Target, an iron chaperone from Terrimonas ferruginea: MAFTSIDAYIASCAAEHKEGLEQMRQIIRKAAPGAEEVISYAMPTFRLNDRNLIHFAANKNHIGLYPGPGVIEEFAAETTAYNGSKGSIHFPYDKALPKTLITRMVKAGIRRNEERAAKRAKK

Starting binder, a nanobody (VHH) of 120 residues: EVQLVESGGGLVQAGGSLRLSCAASGFTYSFYTMYWYRQAPGKEREWVAAIRMDDYITYADSVKGRFTISRDNSKNTVYLQMNSLKPEDTAVYYCNVEVGDDDDDKEEYWGQGTQVTVSS

In silico complex, binder last:
Amino acid sequence: MAFTSIDAYIASCAAEHKEGLEQMRQIIRKAAPGAEEVISYAMPTFRLNDRNLIHFAANKNHIGLYPGPGVIEEFAAETTAYNGSKGSIHFPYDKALPKTLITRMVKAGIRRNEERAAKRAKK
Amino acid sequence: EVQLVESGGGLVQAGGSLRLSCAASGFTYSFYTMYWYRQAPGKEREWVAAIRMDDYITYADSVKGRFTISRDNSKNTVYLQMNSLKPEDTAVYYCNVEVGDDDDDKEEYWGQGTQVTVSS
């Protein structure tokens, strides 16, 4: 198994990247206190209501955040200053994480996750 | 209906090289990671290498510097180039994919495996 926990994942990363990765983890943890920490797709992942909520991962020059396509769309105007790929927003290691922006994206993800869970329960 | 078919295994002398291929079909998911695993006789299956949907690559410590994972999108194929092979690399090598869309539960698919035998 490549990694079995976010702790193991961060421990395997380059020493100079660990602080930023742990900060990302703590921002998400604080914004989503009910979410479970797991590894999916070889990435640190938070789960809520038996589904993935958000992922983050180390890349060579940045931390990637994967908040879901609906959240990406909702925050498109507010994230224009950041590079990204389809589904992700890139946070350079050498710059402070935008704690308030990330928190808002996590909370938007929670609202969408809870709406989907409510629809599944009505089945 | 994801299907994974491995090929390229065989018998090789220690110090030699092999290239494994994993041809994928039925692959329409937005979240995925492709893995190589191996299983030696009498041992548990172990992870070897991974390539994420964004092309970020990771390796198990035992193969770093000797094995290289790569992908050819034009052929929907993932490769494992194995150099400096050792007898302890003898195993059945499996291609595996973890897939999902957005907040759906993930699914996992395995190929049939291909035998690699490294003689001393």

The site spans several target strands and the loops beside them. Target Y41, M43, H55 and Y66 offer a largely aromatic surface, the backbone of Y41 and A42 offers hydrogen bonds, and R47, R51 and R116 supply positive charge. The binder begins with CDR1 against the aromatic surface, CDR2 near target N59 and Y66, and an acidic CDR3 reaching toward the arginines. Residues are numbered sequentially along each chain, not by an antibody scheme.

All structures and binding outcomes here are predictions, with no affinity measurements behind them. Each variant is made from the best design so far, the incumbent, and compared with it.

## Variant 1: F31W

Binder F31, in CDR1, rests against target Y41, M43, H55 and Y66, and F31W enlarges its ring. The model suggests that this leaves affinity far lower than before. No reliable pose emerges, so crowding by the indole is only a possible explanation. The starting design remains the incumbent.

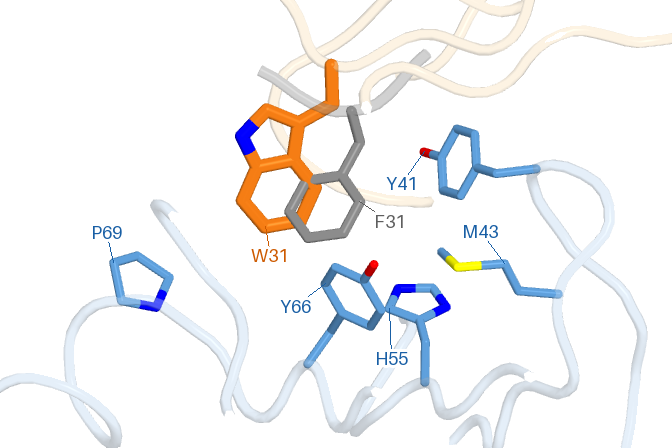
F31W laid onto the earlier pose, with the old side chain gray, the new one orange, and target Y41, M43, H55, Y66 and P69 blue. Each close-up shows one of several predicted models, with close polar atoms joined by dashes; only those that persist from model to model count as bonds in the text.

## Variant 2: M53I and D103E

M53I puts a branched side chain where the CDR2 methionine touches target Y66. D103E lengthens a CDR3 aspartate that forms a salt bridge with target R116 and a backbone hydrogen bond to target R51. Against the incumbent, the pair likely loses on binding, and it is dropped. The complex cannot be placed with confidence, and neither substitution can be blamed alone.

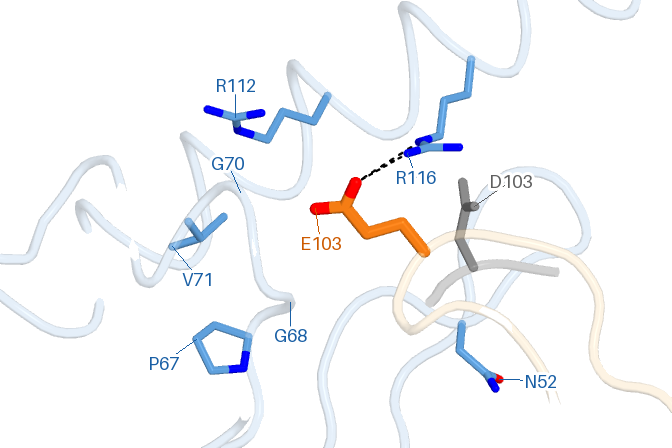
D103E with nearby target residues, including N52, G68, R112 and R116.

## Variant 3: F31M

F31M replaces the ring lying against target Y41, M43, H55 and Y66 with a flexible chain. The variant is predicted to perform far worse than the incumbent and is discarded. It has no dependable pose, but the result suggests that hydrophobicity alone cannot stand in for a flat, rigid ring.

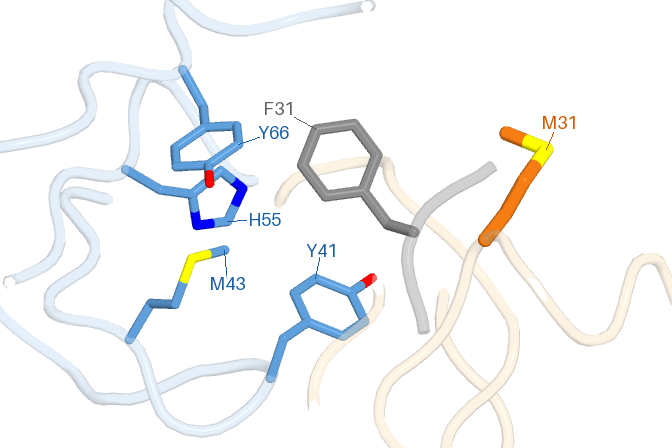
F31M laid onto the earlier pose, beside target Y41, M43, H55 and Y66.

## Variant 4: D105I and K106S

These substitutions remove two charges from CDR3, where D105 forms salt bridges with target R47 and R51, and K106 leans on target Y41. Together they are predicted to favor binding, and the variant becomes the incumbent.

Binder I105 now lies against target R51, while S106 keeps the contact with Y41. Binder E98 gains a hydrogen bond to target S40, and binder D104 pairs backbone to backbone with target N52. Binder D102 and D103 lose their packing against target P69 and R116, respectively. The loop may settle better along the target, although the credit cannot be divided between the substitutions.

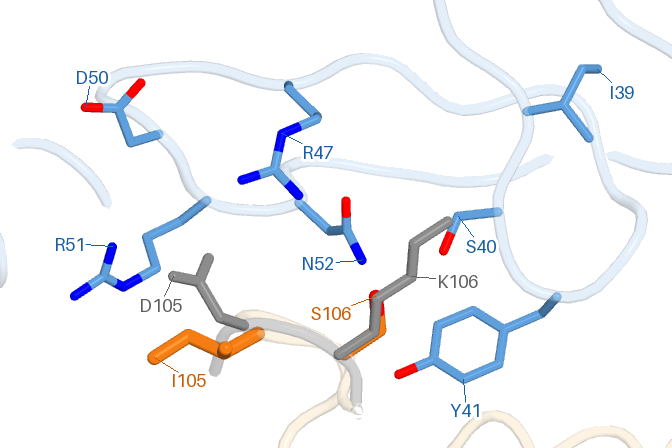
D105I and K106S with target residues including S40, Y41, R47, R51 and N52.

## Variant 5: F31W

F31W is now made alongside the altered CDR3, with the phenylalanine still touching target Y41, M43, H55 and Y66. Modelled affinity is lower than before, so F31 stays. The tryptophan reaches target Y41 and Y66 but loses M43 and H55, which suggests that the larger ring cannot seat as fully.

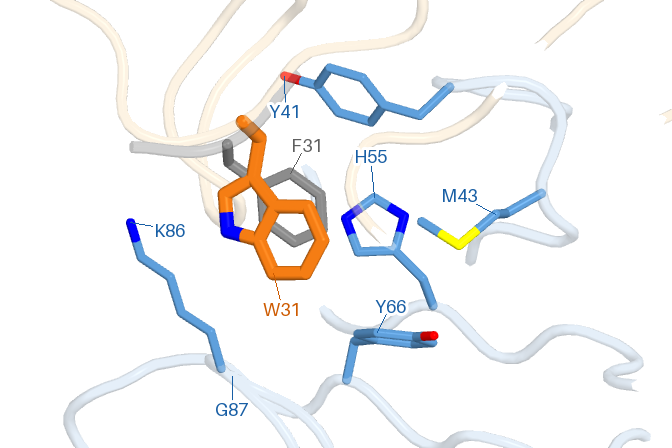
F31W with target Y41, M43, H55, Y66, K86 and G87.

## Variant 6: Y35F

Binder Y35 touches target A42 and hydrogen-bonds to its backbone. Y35F removes only the hydroxyl. Against the incumbent, it likely loses heavily on binding and is rejected.

F35 contacts target M1 and A42, but the hydrogen bond is gone. Because the ring remains at the interface, the comparison points to the hydroxyl as the valuable part.

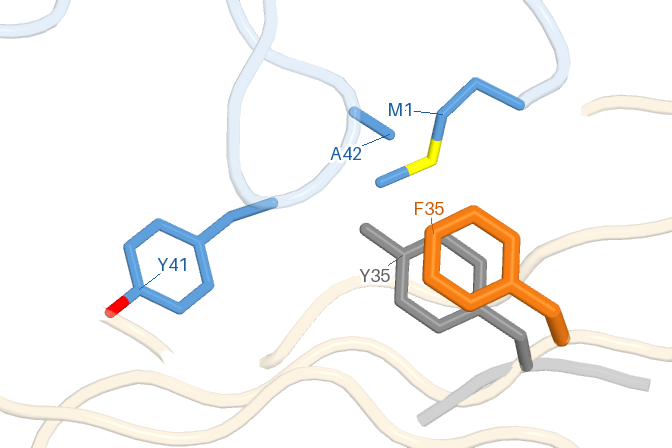
Y35F with target M1, Y41 and A42.

## Variant 7: E98F

Binder E98 lies against target S40 and Y41, hydrogen-bonding to the serine and to the tyrosine's backbone. E98F exchanges its carboxylate for a nonpolar ring. In the prediction, this variant performs far worse than the incumbent, and E98 is retained. No trustworthy pose is available, but phenylalanine cannot make those hydrogen bonds, and its bulk may add to the cost.

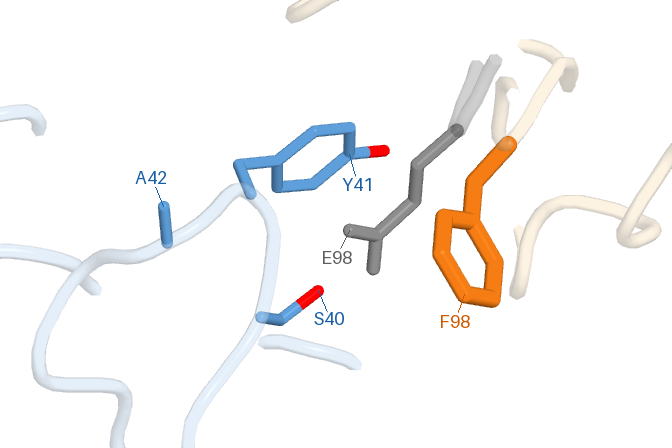
E98F laid onto the earlier pose, beside target S40, Y41 and A42.

## Variant 8: D102E

Binder D102 has no steady contact with the target in the incumbent. D102E keeps its charge and adds a methylene group. The substitution favors binding in the model and is carried forward.

E102 hydrogen-bonds through its backbone to target H55, bonds to the backbone of target G68, and rests against P69. Nearby, binder D104 gains a salt bridge with target R51 and rearranges its hydrogen bonding to N52. The extra reach probably lets the carboxylate find a partner that aspartate misses.

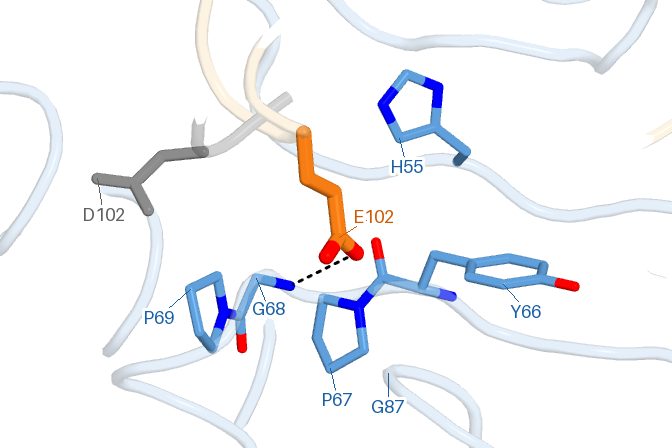
D102E with target H55, Y66, P67, G68, P69 and G87.

## Variant 9: F31W

With E102 in place, F31W again enlarges the binder ring that meets target Y41, M43, H55 and Y66. The model puts affinity lower than before, and the incumbent stands. This time W31 keeps target M43 as well as Y41 and Y66, but H55 is again missing. Tryptophan's poorer showing in three backgrounds suggests a local mismatch of shape.

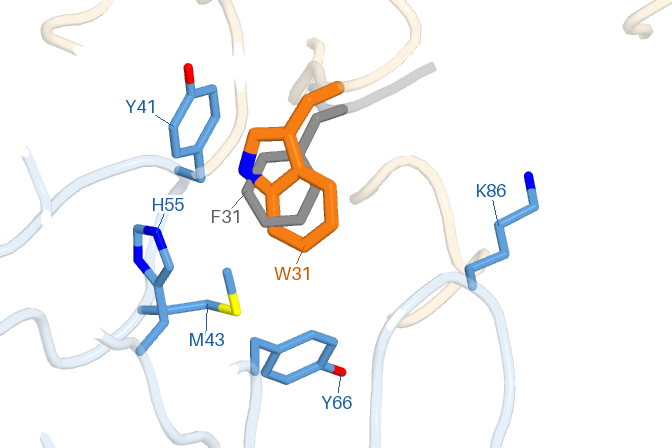
F31W with target Y41, M43, H55, Y66 and K86.

## Variant 10: T33V

Binder T33, in CDR1, touches target Y41 and hydrogen-bonds to its backbone. T33V swaps the hydroxyl for a methyl group of similar size. It likely loses to the incumbent on binding by a wide margin and is not kept.

V33 still touches target Y41 but cannot form the bond, and binder E98 loses its packing against target S40. As at binder position 35, preserving shape seems insufficient where the target backbone needs a polar partner.

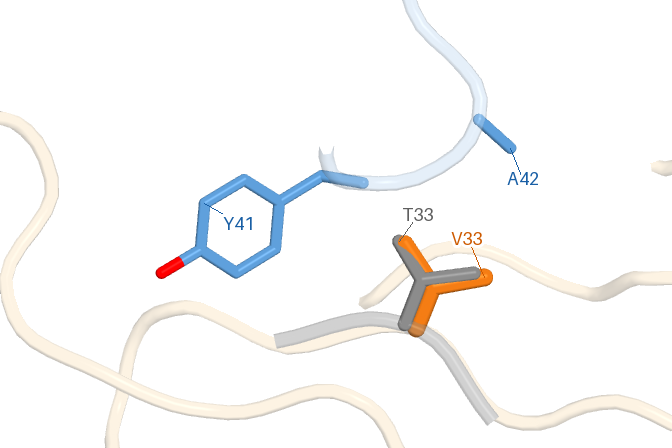
T33V with target Y41 and A42.

## Variant 11: E102D and I105E

E102D shortens the binder residue that engages target H55, G68 and P69. I105E puts an acid where isoleucine now lies against target R47, D50 and R51. The variant is computed to perform far worse than the incumbent and is set aside.

Its pose is uncertain. E102D undoes the gain of variant 8 and probably contributes, while E105 might be repelled by target D50, but their shares are unknown.

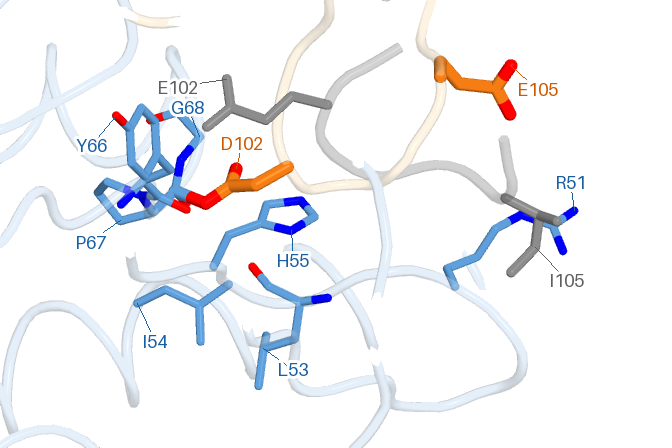
E102D and I105E with target residues including R51, H55, Y66 and G68.

## Variant 12: I105L

I105L moves the branch point of the binder side chain that meets target R47, D50 and R51. This is predicted to disfavor binding, so isoleucine stays.

L105 retains only target R51. Binder D103 trades its salt bridge with target R116 for one with R51, E102 loses its bond to target H55, and Y35 loses its packing against target A42. A new hydrogen bond from binder R52 to target Y9 apparently does not compensate. Side-chain shape at position 105 may help position the surrounding loop.

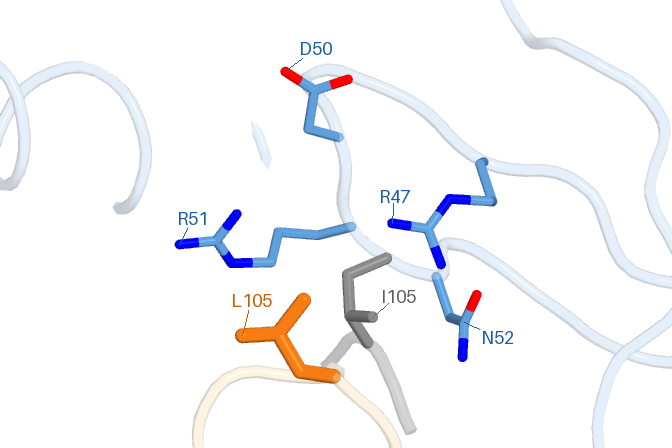
I105L with target R47, D50, R51 and N52.

## Variant 13: M53L

Binder M53 contacts target Y66, and M53L replaces it with a shorter, branched hydrophobic residue. The model suggests that affinity is higher than before, making this the new incumbent.

L53 only grazes target K86, so the contacts do not explain the gain. Nor does the result establish that leucine beats isoleucine here, since M53I appears in variant 2 together with another substitution.

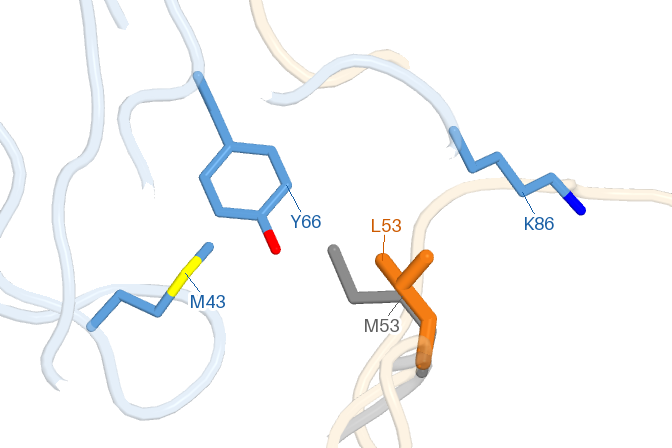
M53L with target M43, Y66 and K86.

## Variant 14: S106Q

Binder S106 sits against target Y41, and S106Q introduces a longer polar side chain. Against the incumbent, it likely loses on binding, and serine is kept.

Q106 still touches target Y41 and adds a hydrogen bond to S40, but binder E98 loses its hold on that serine. Binder F31 also loses target M43, although W47 and L53 of the binder gain contacts. The glutamine may be displacing a more useful partner from target S40.

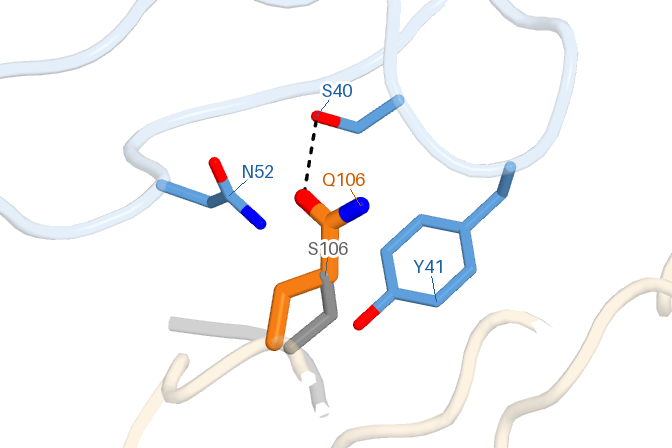
S106Q with target S40, Y41 and N52.

## Variant 15: D103A

Binder D103 touches target P69 and forms a salt bridge with R116. D103A removes its carboxylate. The variant is expected to perform worse than the incumbent and is dropped.

A103 hydrogen-bonds to target R116 through its backbone, and other backbone bonds appear nearby, but the salt bridge is lost and binder E102 lets go of target G68. The charge pair plausibly anchors this stretch of CDR3.

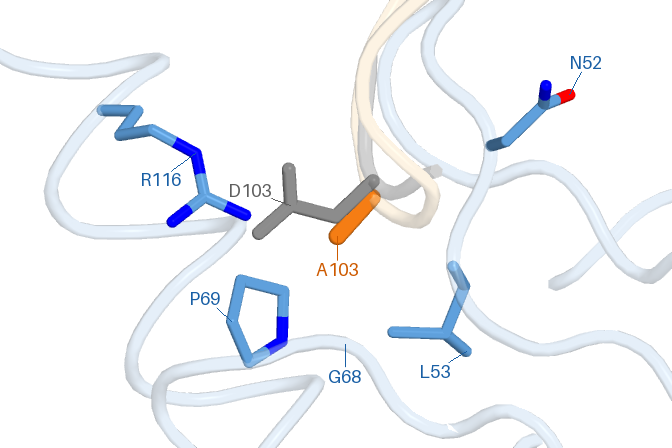
D103A with target N52, L53, G68, P69 and R116.

## Variant 16: D104S

Binder D104 forms a salt bridge with target R51 and a backbone hydrogen bond to N52. D104S removes the charge. Its predicted influence on binding is about neutral, and the incumbent keeps D104.

S104 loses the salt bridge but adds backbone pairing with target N52, while binder D103 gains contact with target G68. Either the salt bridge contributes little or the new contacts offset its loss.

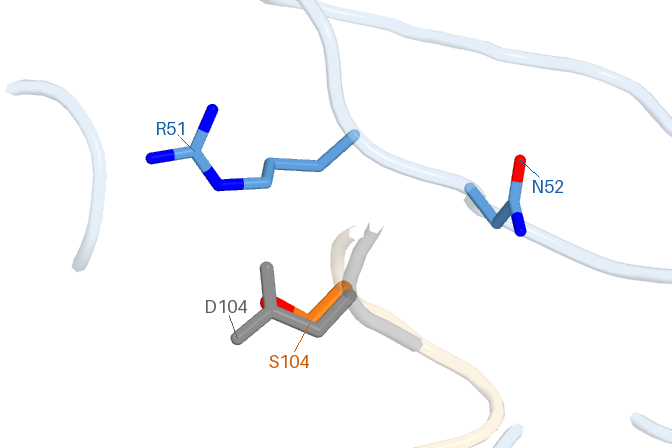
D104S with target R51 and N52.

## Variant 17: Y35N

Y35N puts a short amide in place of the binder tyrosine that touches target A42 and bonds to its backbone. Computed affinity is far lower than before, and Y35 stays. The model finds no convincing pose. Read alongside Y35F, the result suggests that this position needs both a hydrogen-bonding group and the length to deliver it.

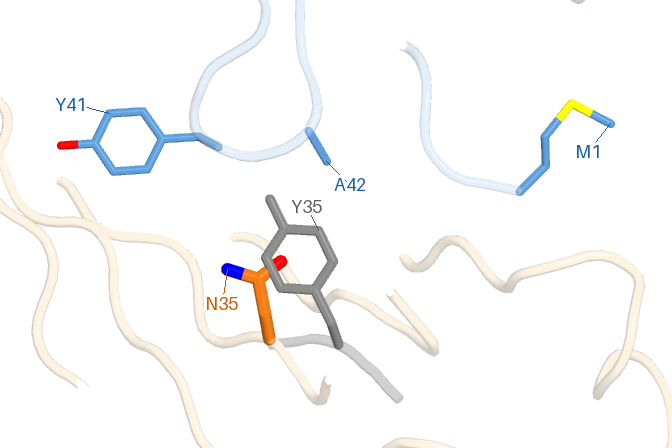
Y35N with target M1, Y41 and A42.

## The resulting design and what the target favors

The best design carries M53L, D102E, D105I and K106S. It is predicted to bind far better than the starting nanobody, and its interface is modelled with confidence.

Its sequence is: EVQLVESGGGLVQAGGSLRLSCAASGFTYSFYTMYWYRQAPGKEREWVAAIRLDDYITYADSVKGRFTISRDNSKNTVYLQMNSLKPEDTAVYYCNVEVGDEDDISEEYWGQGTQVTVSS

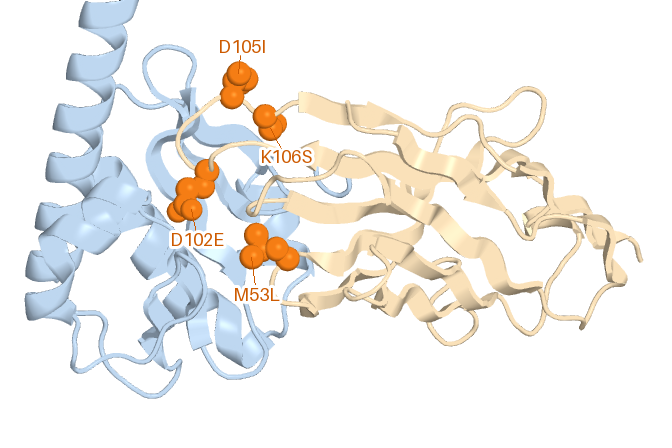
The whole final complex, with the target pale blue, the binder pale orange, and side chains that differ from the start as orange spheres.

The predictions favor a binder anchored around target S40 to M43. Binder position 31 prefers phenylalanine against target Y41, M43, H55 and Y66, over either tryptophan or methionine. Binder T33, Y35 and E98 supply hydrogen bonds to the backbone of target Y41 and A42. Nonpolar replacements at these three positions, or a short polar one at 35, bring large predicted losses.

In CDR3, the predictions favor glutamate at 102 to reach target G68 and aspartate at 103 to pair with target R116, while 104 accepts serine as well as aspartate. Isoleucine at 105 with a small serine at 106 is the preferred combination, and CDR2 does better with leucine than methionine at 53, although neither I105 nor L53 is a steady contact in the final model. The modelled changes to avoid are those that remove a partner for the target backbone, alter the ring at 31, or gain a new contact at the expense of binder E98.